# Fitting a minibinder to a tyrosine phosphatase surface

This site posed a mixed chemical problem: aromatic and aliphatic side chains lay among lysines and arginines, so a binder had to cover greasy surface without burying unpaired charge. The target was a low molecular weight protein-tyrosine-phosphatase from Methylococcaceae, and the binder had 68 residues. Every structure and outcome here was computed, and none was measured.

Target: MDKRILIVCVGNICRSPMGEALWNHRRMEFEVSTSAVSAGLAATADRSIHPITRHLLLEKGIDVPEQRSRPLELAMLREADLVLVMETWHKAKVQRLAPFLRGRVYTLGHWQGYEIPDPYNASEAMFRSVFQLIDRGVCEWLRKLNGIGSF

Starting binder: QNTEGMSPAGRRRLRQYDARENLIRELRASGGYTEEDVESLAEALFGMTEEEHQERLENDPEVRRARQ

Modelled complex:
Amino acid sequence: MDKRILIVCVGNICRSPMGEALWNHRRMEFEVSTSAVSAGLAATADRSIHPITRHLLLEKGIDVPEQRSRPLELAMLREADLVLVMETWHKAKVQRLAPFLRGRVYTLGHWQGYEIPDPYNASEAMFRSVFQLIDRGVCEWLRKLNGIGSF
Amino acid sequence: QNTEGMSPAGRRRLRQYDARENLIRELRASGGYTEEDVESLAEALFGMTEEEHQERLENDPEVRRARQ
């Protein structure tokens, strides 16, 4: 079984689907074999990816994730090798739910010291800014892992 | 580091060893993480303990020469 990156936001419709898509698109150029999936801290199951998120991915020629929204479950955390979240309070919540992951939960913006705001109910310009922040975080994480075969 | 004359496999191993060591160094520099936290992530991502990492380096003269 392949190791797993779990990307988490609140709703699993705007931000974490971007992160999942960008990771799975970018990882090939960094020779990282491990894929990402996503979930939401307070997601309603079985919702479609946000239309603006879908539009931005398609505009960039990036495969849109097929997985529909799902609430974060402990079993997903048990299978994750690394959990990447958007905001510091997300990190604290995941660590409380899964103490066994203490050293394996980080913000996506960890290396450059930023958080990724929720673009829900905001403009397309805000979604584009969020997309750029997520892409930058994904690239920086992949750069740290460059050349790791099965990861 | 001098990678001239290394096999392609040797260059890949050197990058993997460097990536592990760099991750550990950068996590320590971030602050707020115990040594157990740092090792937990490194082991999960690279599939080896620090002890295994040192053993692999000890048995890898091609990489050791490149690092001199």

The binder met the target through two helices and the loop between them. Each variant made a few swaps in the best design so far, called the template.

## The helix faces

The R12N, R15Y and L27I change was predicted to hurt binding badly. Binder Arg12 had made no steady contact and Arg15 only grazed target Glu31, whereas Leu27 had rested on target Tyr106 and Trp111. Isoleucine branches nearer the backbone and may have fitted those rings poorly, but the variant had no reliable pose to show this.

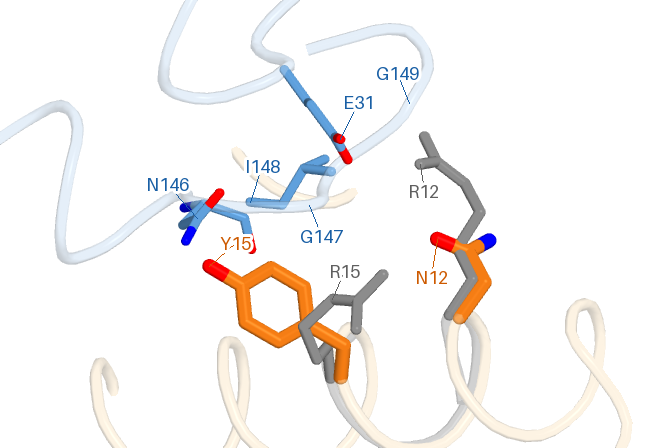
R15Y and R12N laid onto the template's pose near target Glu31 and Asn146, with old side chains gray, new ones orange and target residues blue. Each close-up shows one of several predicted models, with close polar atoms joined by dashes; only those that persist from model to model count as bonds in the text.

Calculations indicated that D37T, A44S and L45R strongly disfavored complex formation. In helix 2, Asp37 had formed a salt bridge with target Arg102, Ala44 had lain against target Arg104, and Leu45 against target Phe151. No dependable pose emerged, though removing an acid and adding a base plausibly suited this arginine-bearing surface poorly.

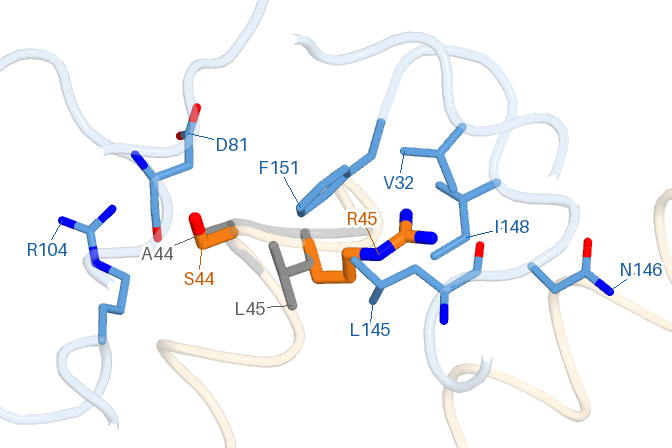
L45R and A44S laid onto the template's pose near target Asp81, Arg104 and Phe151.

The R12Y, E43D and A44L variant was modelled to perform far worse than the template, and its placement was uncertain. Of the binder residues replaced, only Ala44 had held steady contacts, including a backbone hydrogen bond to target Lys3. Leucine may have crowded that close approach.

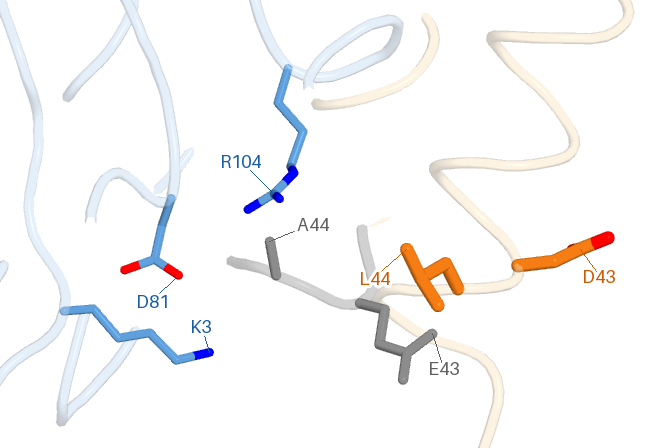
A44L and E43D laid onto the template's pose near target Lys3, Asp81 and Arg104.

What L27W, Y33W and L41W did to predicted binding was weaken it sharply. All three binder positions had touched target Tyr106, and Tyr33 had also hydrogen-bonded to target Lys91. Three tryptophans may have been too bulky to share that ring, although no credible pose was available to check.

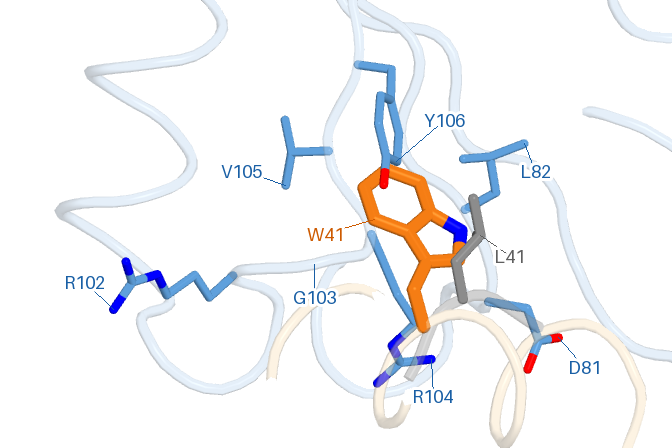
L41W laid onto the template's pose near target Arg104 and Tyr106.

Summed up briefly, the prediction for Q16L with L41F was much worse. Binder Gln16 had brushed the target loop from Gly147 to Gly149, and Leu41 had sat against target Arg104 and Tyr106. The pose became unreliable, as with tryptophan at 41, hinting at limited room there without clearing Q16L of blame.

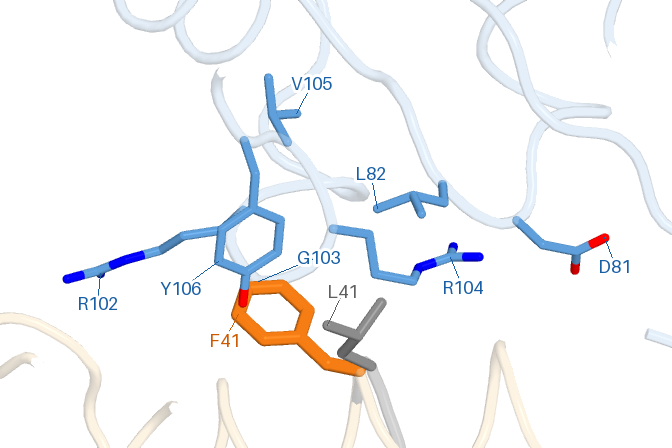
L41F laid onto the template's pose near target Leu82, Arg104 and Tyr106.

With A19Y, L45V and F46K, the binder was expected to grip far less well and found no convincing pose. Its Ala19 had only skimmed target Lys144 and Asn146, while Leu45 and Phe46 had covered target Phe151 and Ile148, respectively. Shortening one hydrophobic side chain and charging the other probably undermined that packing.

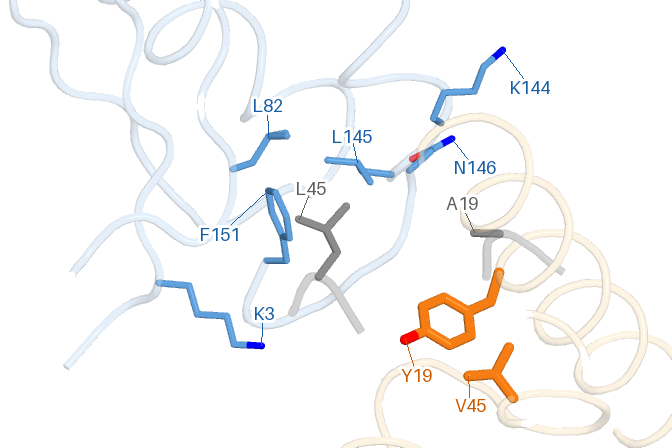
L45V and A19Y laid onto the template's pose near target Lys144, Leu145 and Phe151.

## The connecting loop and the polar rim

The Y33E and L41A change was predicted to be neutral for binding. Binder Glu33 replaced tyrosine's hydrogen bond to target Lys91 with a salt bridge and still touched target Tyr106, but lost target His110. Ala41 barely reached the surface that leucine had covered. The new charge pair may have offset the lost packing, and the template stayed as it was.

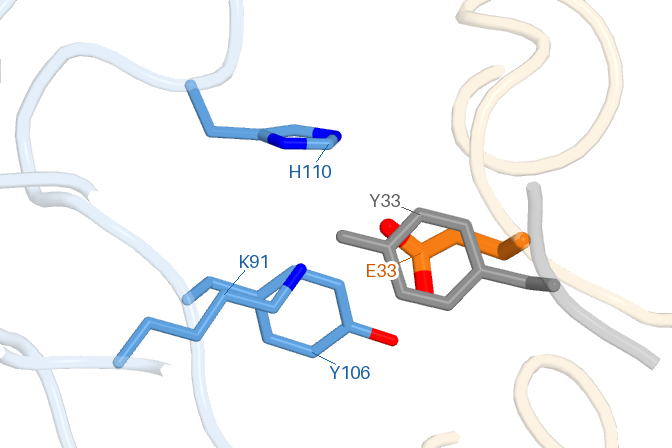
Y33E beside target Lys91, Tyr106 and His110.

Calculations indicated that I24V, E26D and S40D favored complex formation. Binder position 24 made no steady contact before or after. Asp26 kept the salt bridge to target Lys144 and the packing on target Trp111, though it no longer packed against the lysine. Where Ser40 had merely grazed target Arg104, Asp40 formed a salt bridge and also leaned on target Arg102.

That added charge pair was a likely contributor, but it was never tested alone. Binder Tyr33 also left target His110, gaining a hydrogen bond to target Gln95 and packing on Arg102 and Gly103, while binder Ala44 lost its packing on target Arg104. This variant became the template.

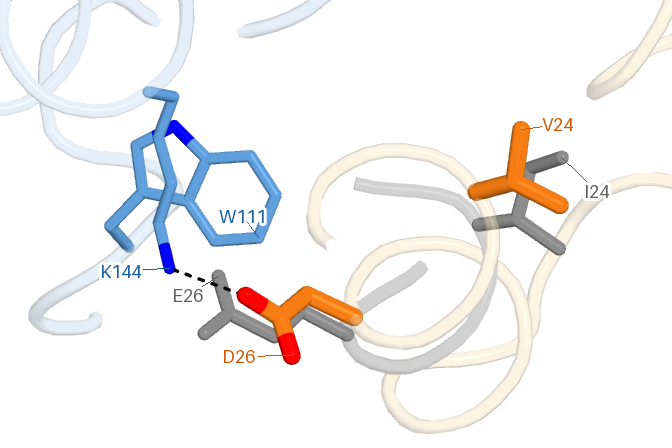
E26D and I24V with target Trp111 and Lys144.

The S30E and D37E variant was modelled to perform better than the template. Binder Glu30 hydrogen-bonded to target His110 as serine had, and Glu37 kept aspartate's packing and salt bridge with target Arg102. Binder Leu41 lost a contact with target Leu82. Longer acids may have reached their partners more comfortably, but the contacts did not explain the gain. Both swaps were carried forward.

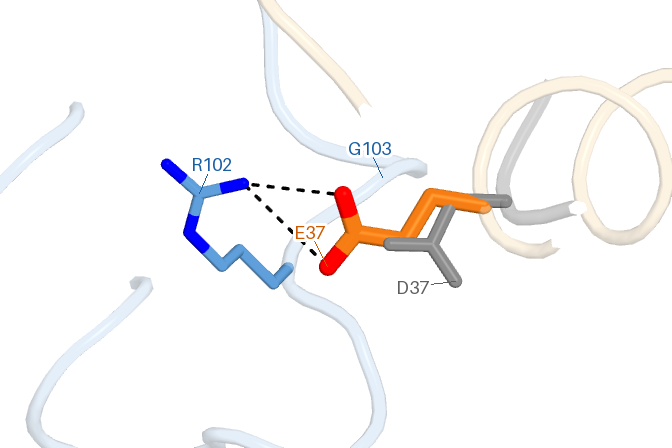
D37E beside target Arg102 and Gly103.

## Helix 2 and the arginines

What D40N and A44P did to predicted binding was weaken it greatly, leaving the pose in doubt. Asparagine lacked the charge that had paired binder Asp40 with target Arg104. Proline, which tends to distort helices, replaced the alanine lying against target Asp81 and Arg104. Either could have caused the loss.

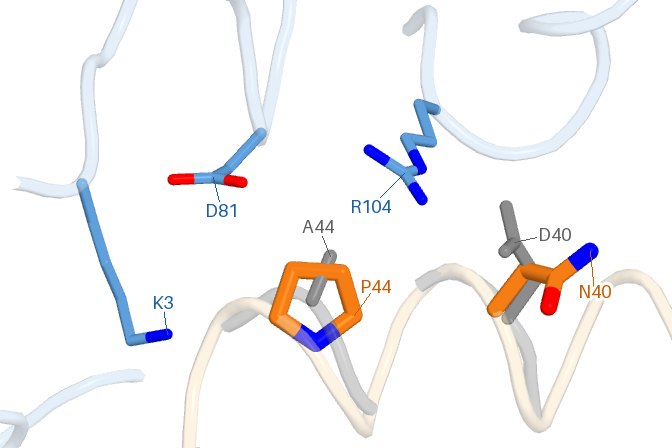
A44P and D40N laid onto the template's pose near target Lys3, Asp81 and Arg104.

The computed verdict on L23I, E37D and A44E was much worse, with no trustworthy pose. Binder Leu23 had packed on target Trp111, and Glu37 had paired with target Arg102. Aspartate had made that same pair in earlier templates, so suspicion fell more on the branched Ile23, or on Glu44 bringing bulk and negative charge toward target Asp81.

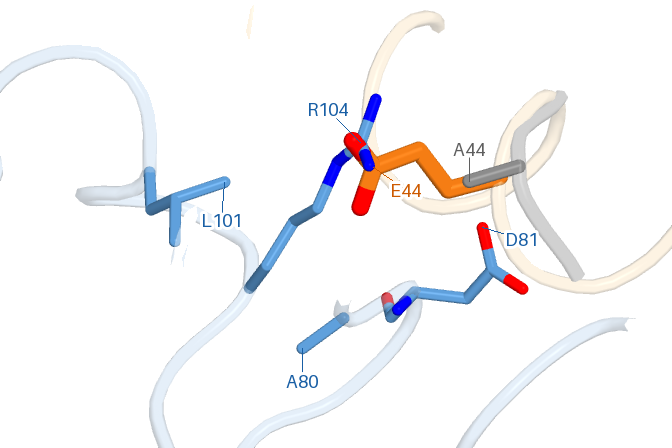
A44E laid onto the template's pose near target Asp81 and Arg104.

With R12E and D40E, the modelled grip was far poorer and the placement unresolved. Binder Arg12 had lightly touched target Glu31, so reversing its charge may have introduced repulsion. Glu40 retained the charge that had paired with target Arg104, but its extra length may have spoiled the geometry.

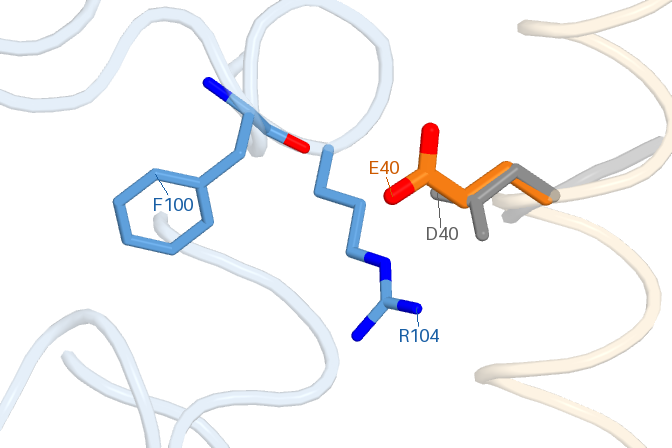
D40E laid onto the template's pose near target Phe100 and Arg104.

## Helix 1 and the neighboring positions

The Q16D and L23M change was predicted to hurt binding severely. In this template, binder Gln16 hydrogen-bonded to the backbone of target Gly147 and Gly149, and Leu23 rested on target Trp111. Aspartate is shorter and cannot normally donate a side-chain hydrogen bond, while methionine is more flexible than leucine. With the pose uncertain, either remained a possible cause.

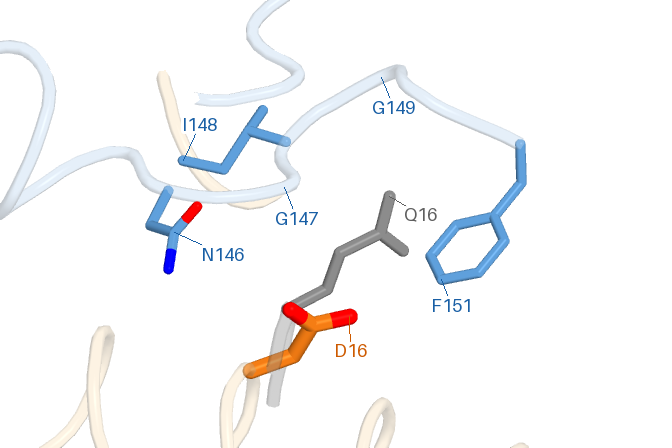
Q16D beside the target loop from Asn146 to Gly149.

Calculations indicated that E30D and G47A heavily disfavored complex formation, and gave no secure pose. Binder Glu30 had hydrogen-bonded to target His110, and Gly47 had just brushed target Lys3. Since the even shorter serine had reached His110, lost length alone was a poor explanation. Alanine may instead have strained the loop after helix 2.

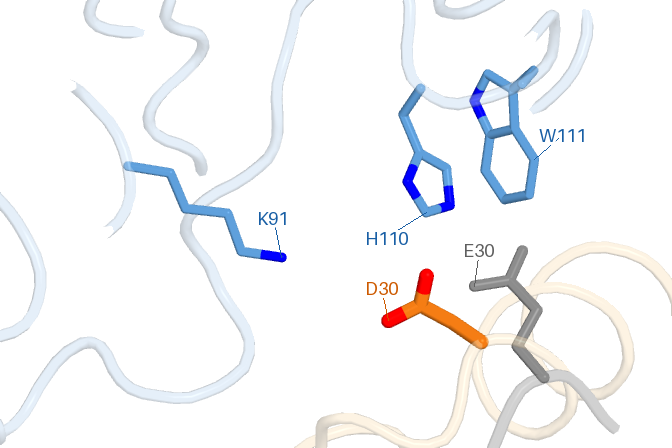
E30D with target Lys91, His110 and Trp111.

The E30R and L45K variant was modelled to perform far below the template. Arginine replaced the binder's hydrogen-bond partner for target His110, and lysine replaced a leucine that now packed on target Leu145. The pose could not be trusted, but added positive charge probably suited neither the basic surroundings nor the hydrophobic patch.

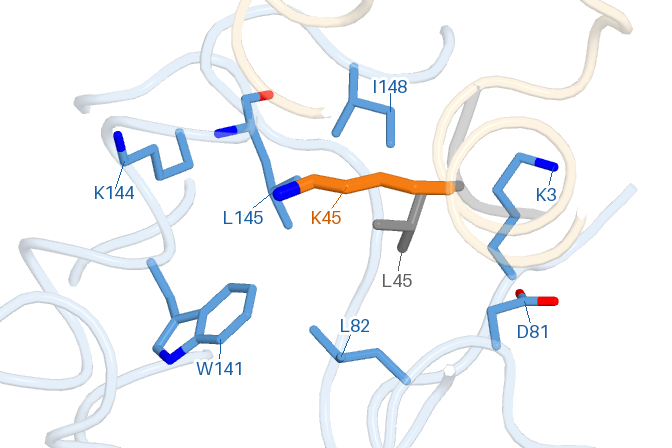
L45K laid onto the template's pose near target Lys144, Leu145 and Ile148.

## The loop and the outer contacts

What Y33S and D40W did to predicted binding was weaken it drastically. Binder Tyr33 had hydrogen-bonded to target Gln95 and the Val105 backbone while packing on Arg102, Gly103 and Tyr106; serine only grazed Tyr106. Binder Trp40 gave up the salt bridge to target Arg104 and scarcely touched either arginine, and Ala44 came away from target Asp81. Unlike the earlier glutamate at 33, neither swap offered a compensating charge pair.

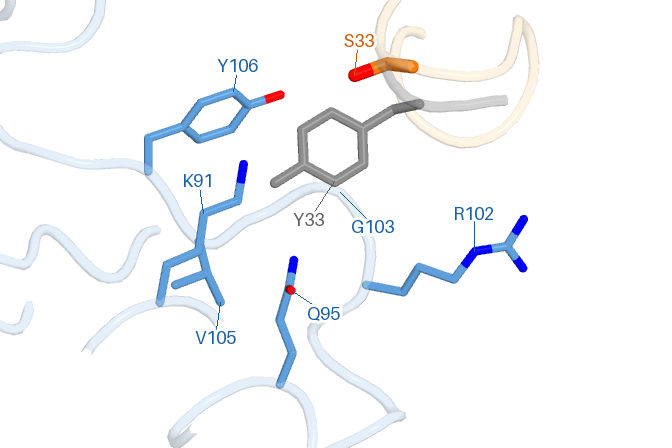
Y33S with target Gln95, Arg102, Val105 and Tyr106.

In a word, the prediction for Q16R with G32E was better. Binder Arg16 kept the packing and backbone hydrogen bond with target Gly147, though it lost the bond to Gly149. In the connecting loop, Gly32 had hardly touched target Arg102, whereas Glu32 formed a salt bridge with target Lys91. That pair may have driven the gain, but the swaps were not separated. Both were kept.

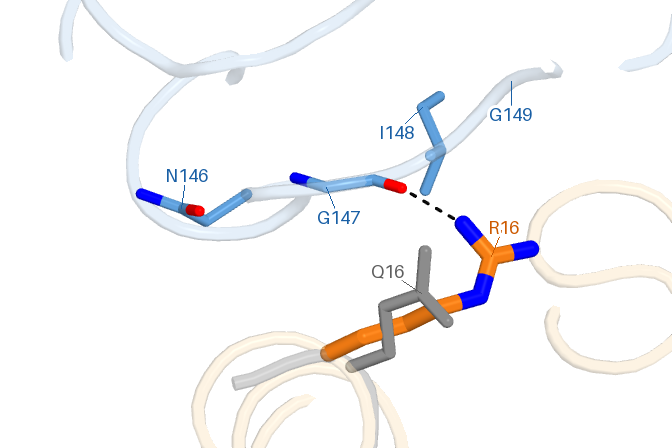
Q16R beside the target loop from Asn146 to Gly149.

## What the target wants from a binder

This last variant was the best overall, with a confidently modelled interface and far better predicted binding than the start. It carried Q16R, I24V, E26D, S30E, G32E, D37E and S40D.

Final binder: QNTEGMSPAGRRRLRRYDARENLVRDLRAEGEYTEEEVEDLAEALFGMTEEEHQERLENDPEVRRARQ

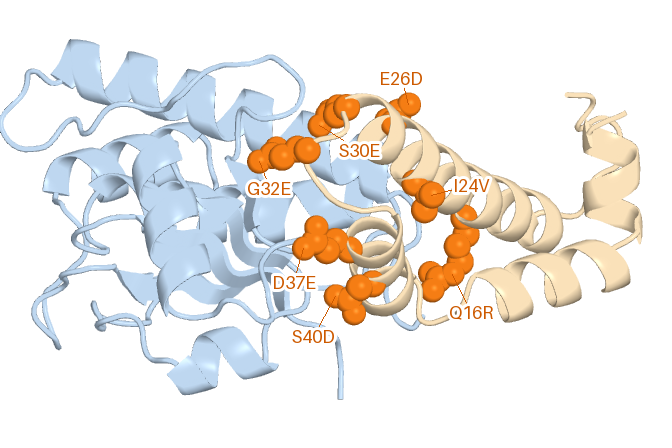
The final complex, with the target pale blue, the binder pale orange and side chains that differ from the start as orange spheres.

The predictions favored a hydrophobic center of moderately sized side chains. Binder Leu23, Leu27 and Leu41 together covered target Trp111 and Tyr106, while Leu45 and Phe46 covered target Leu145 and Ile148. Binder Tyr33 combined ring packing with hydrogen bonds to target Gln95 and nearby backbone, and small Ala44 fitted against target Asp81.

Around that center they favored binder acids facing target bases: Asp26 with Lys144, Glu32 with Lys91, Glu37 with Arg102 and Asp40 with Arg104, plus Glu30 hydrogen-bonded to His110. Binder arginines suited the helix 1 edge, with Arg12 and Arg15 at target Glu31 and Arg16 at the target's Gly147 backbone.

The predictions argued against aromatic bulk at binder position 41, anything larger than alanine at 44, positive charge at 30, 45 or 46, and replacing Asp40, Leu23 or Leu27, even with close relatives. Because every swap came with others, these warnings applied most firmly to the combinations tested.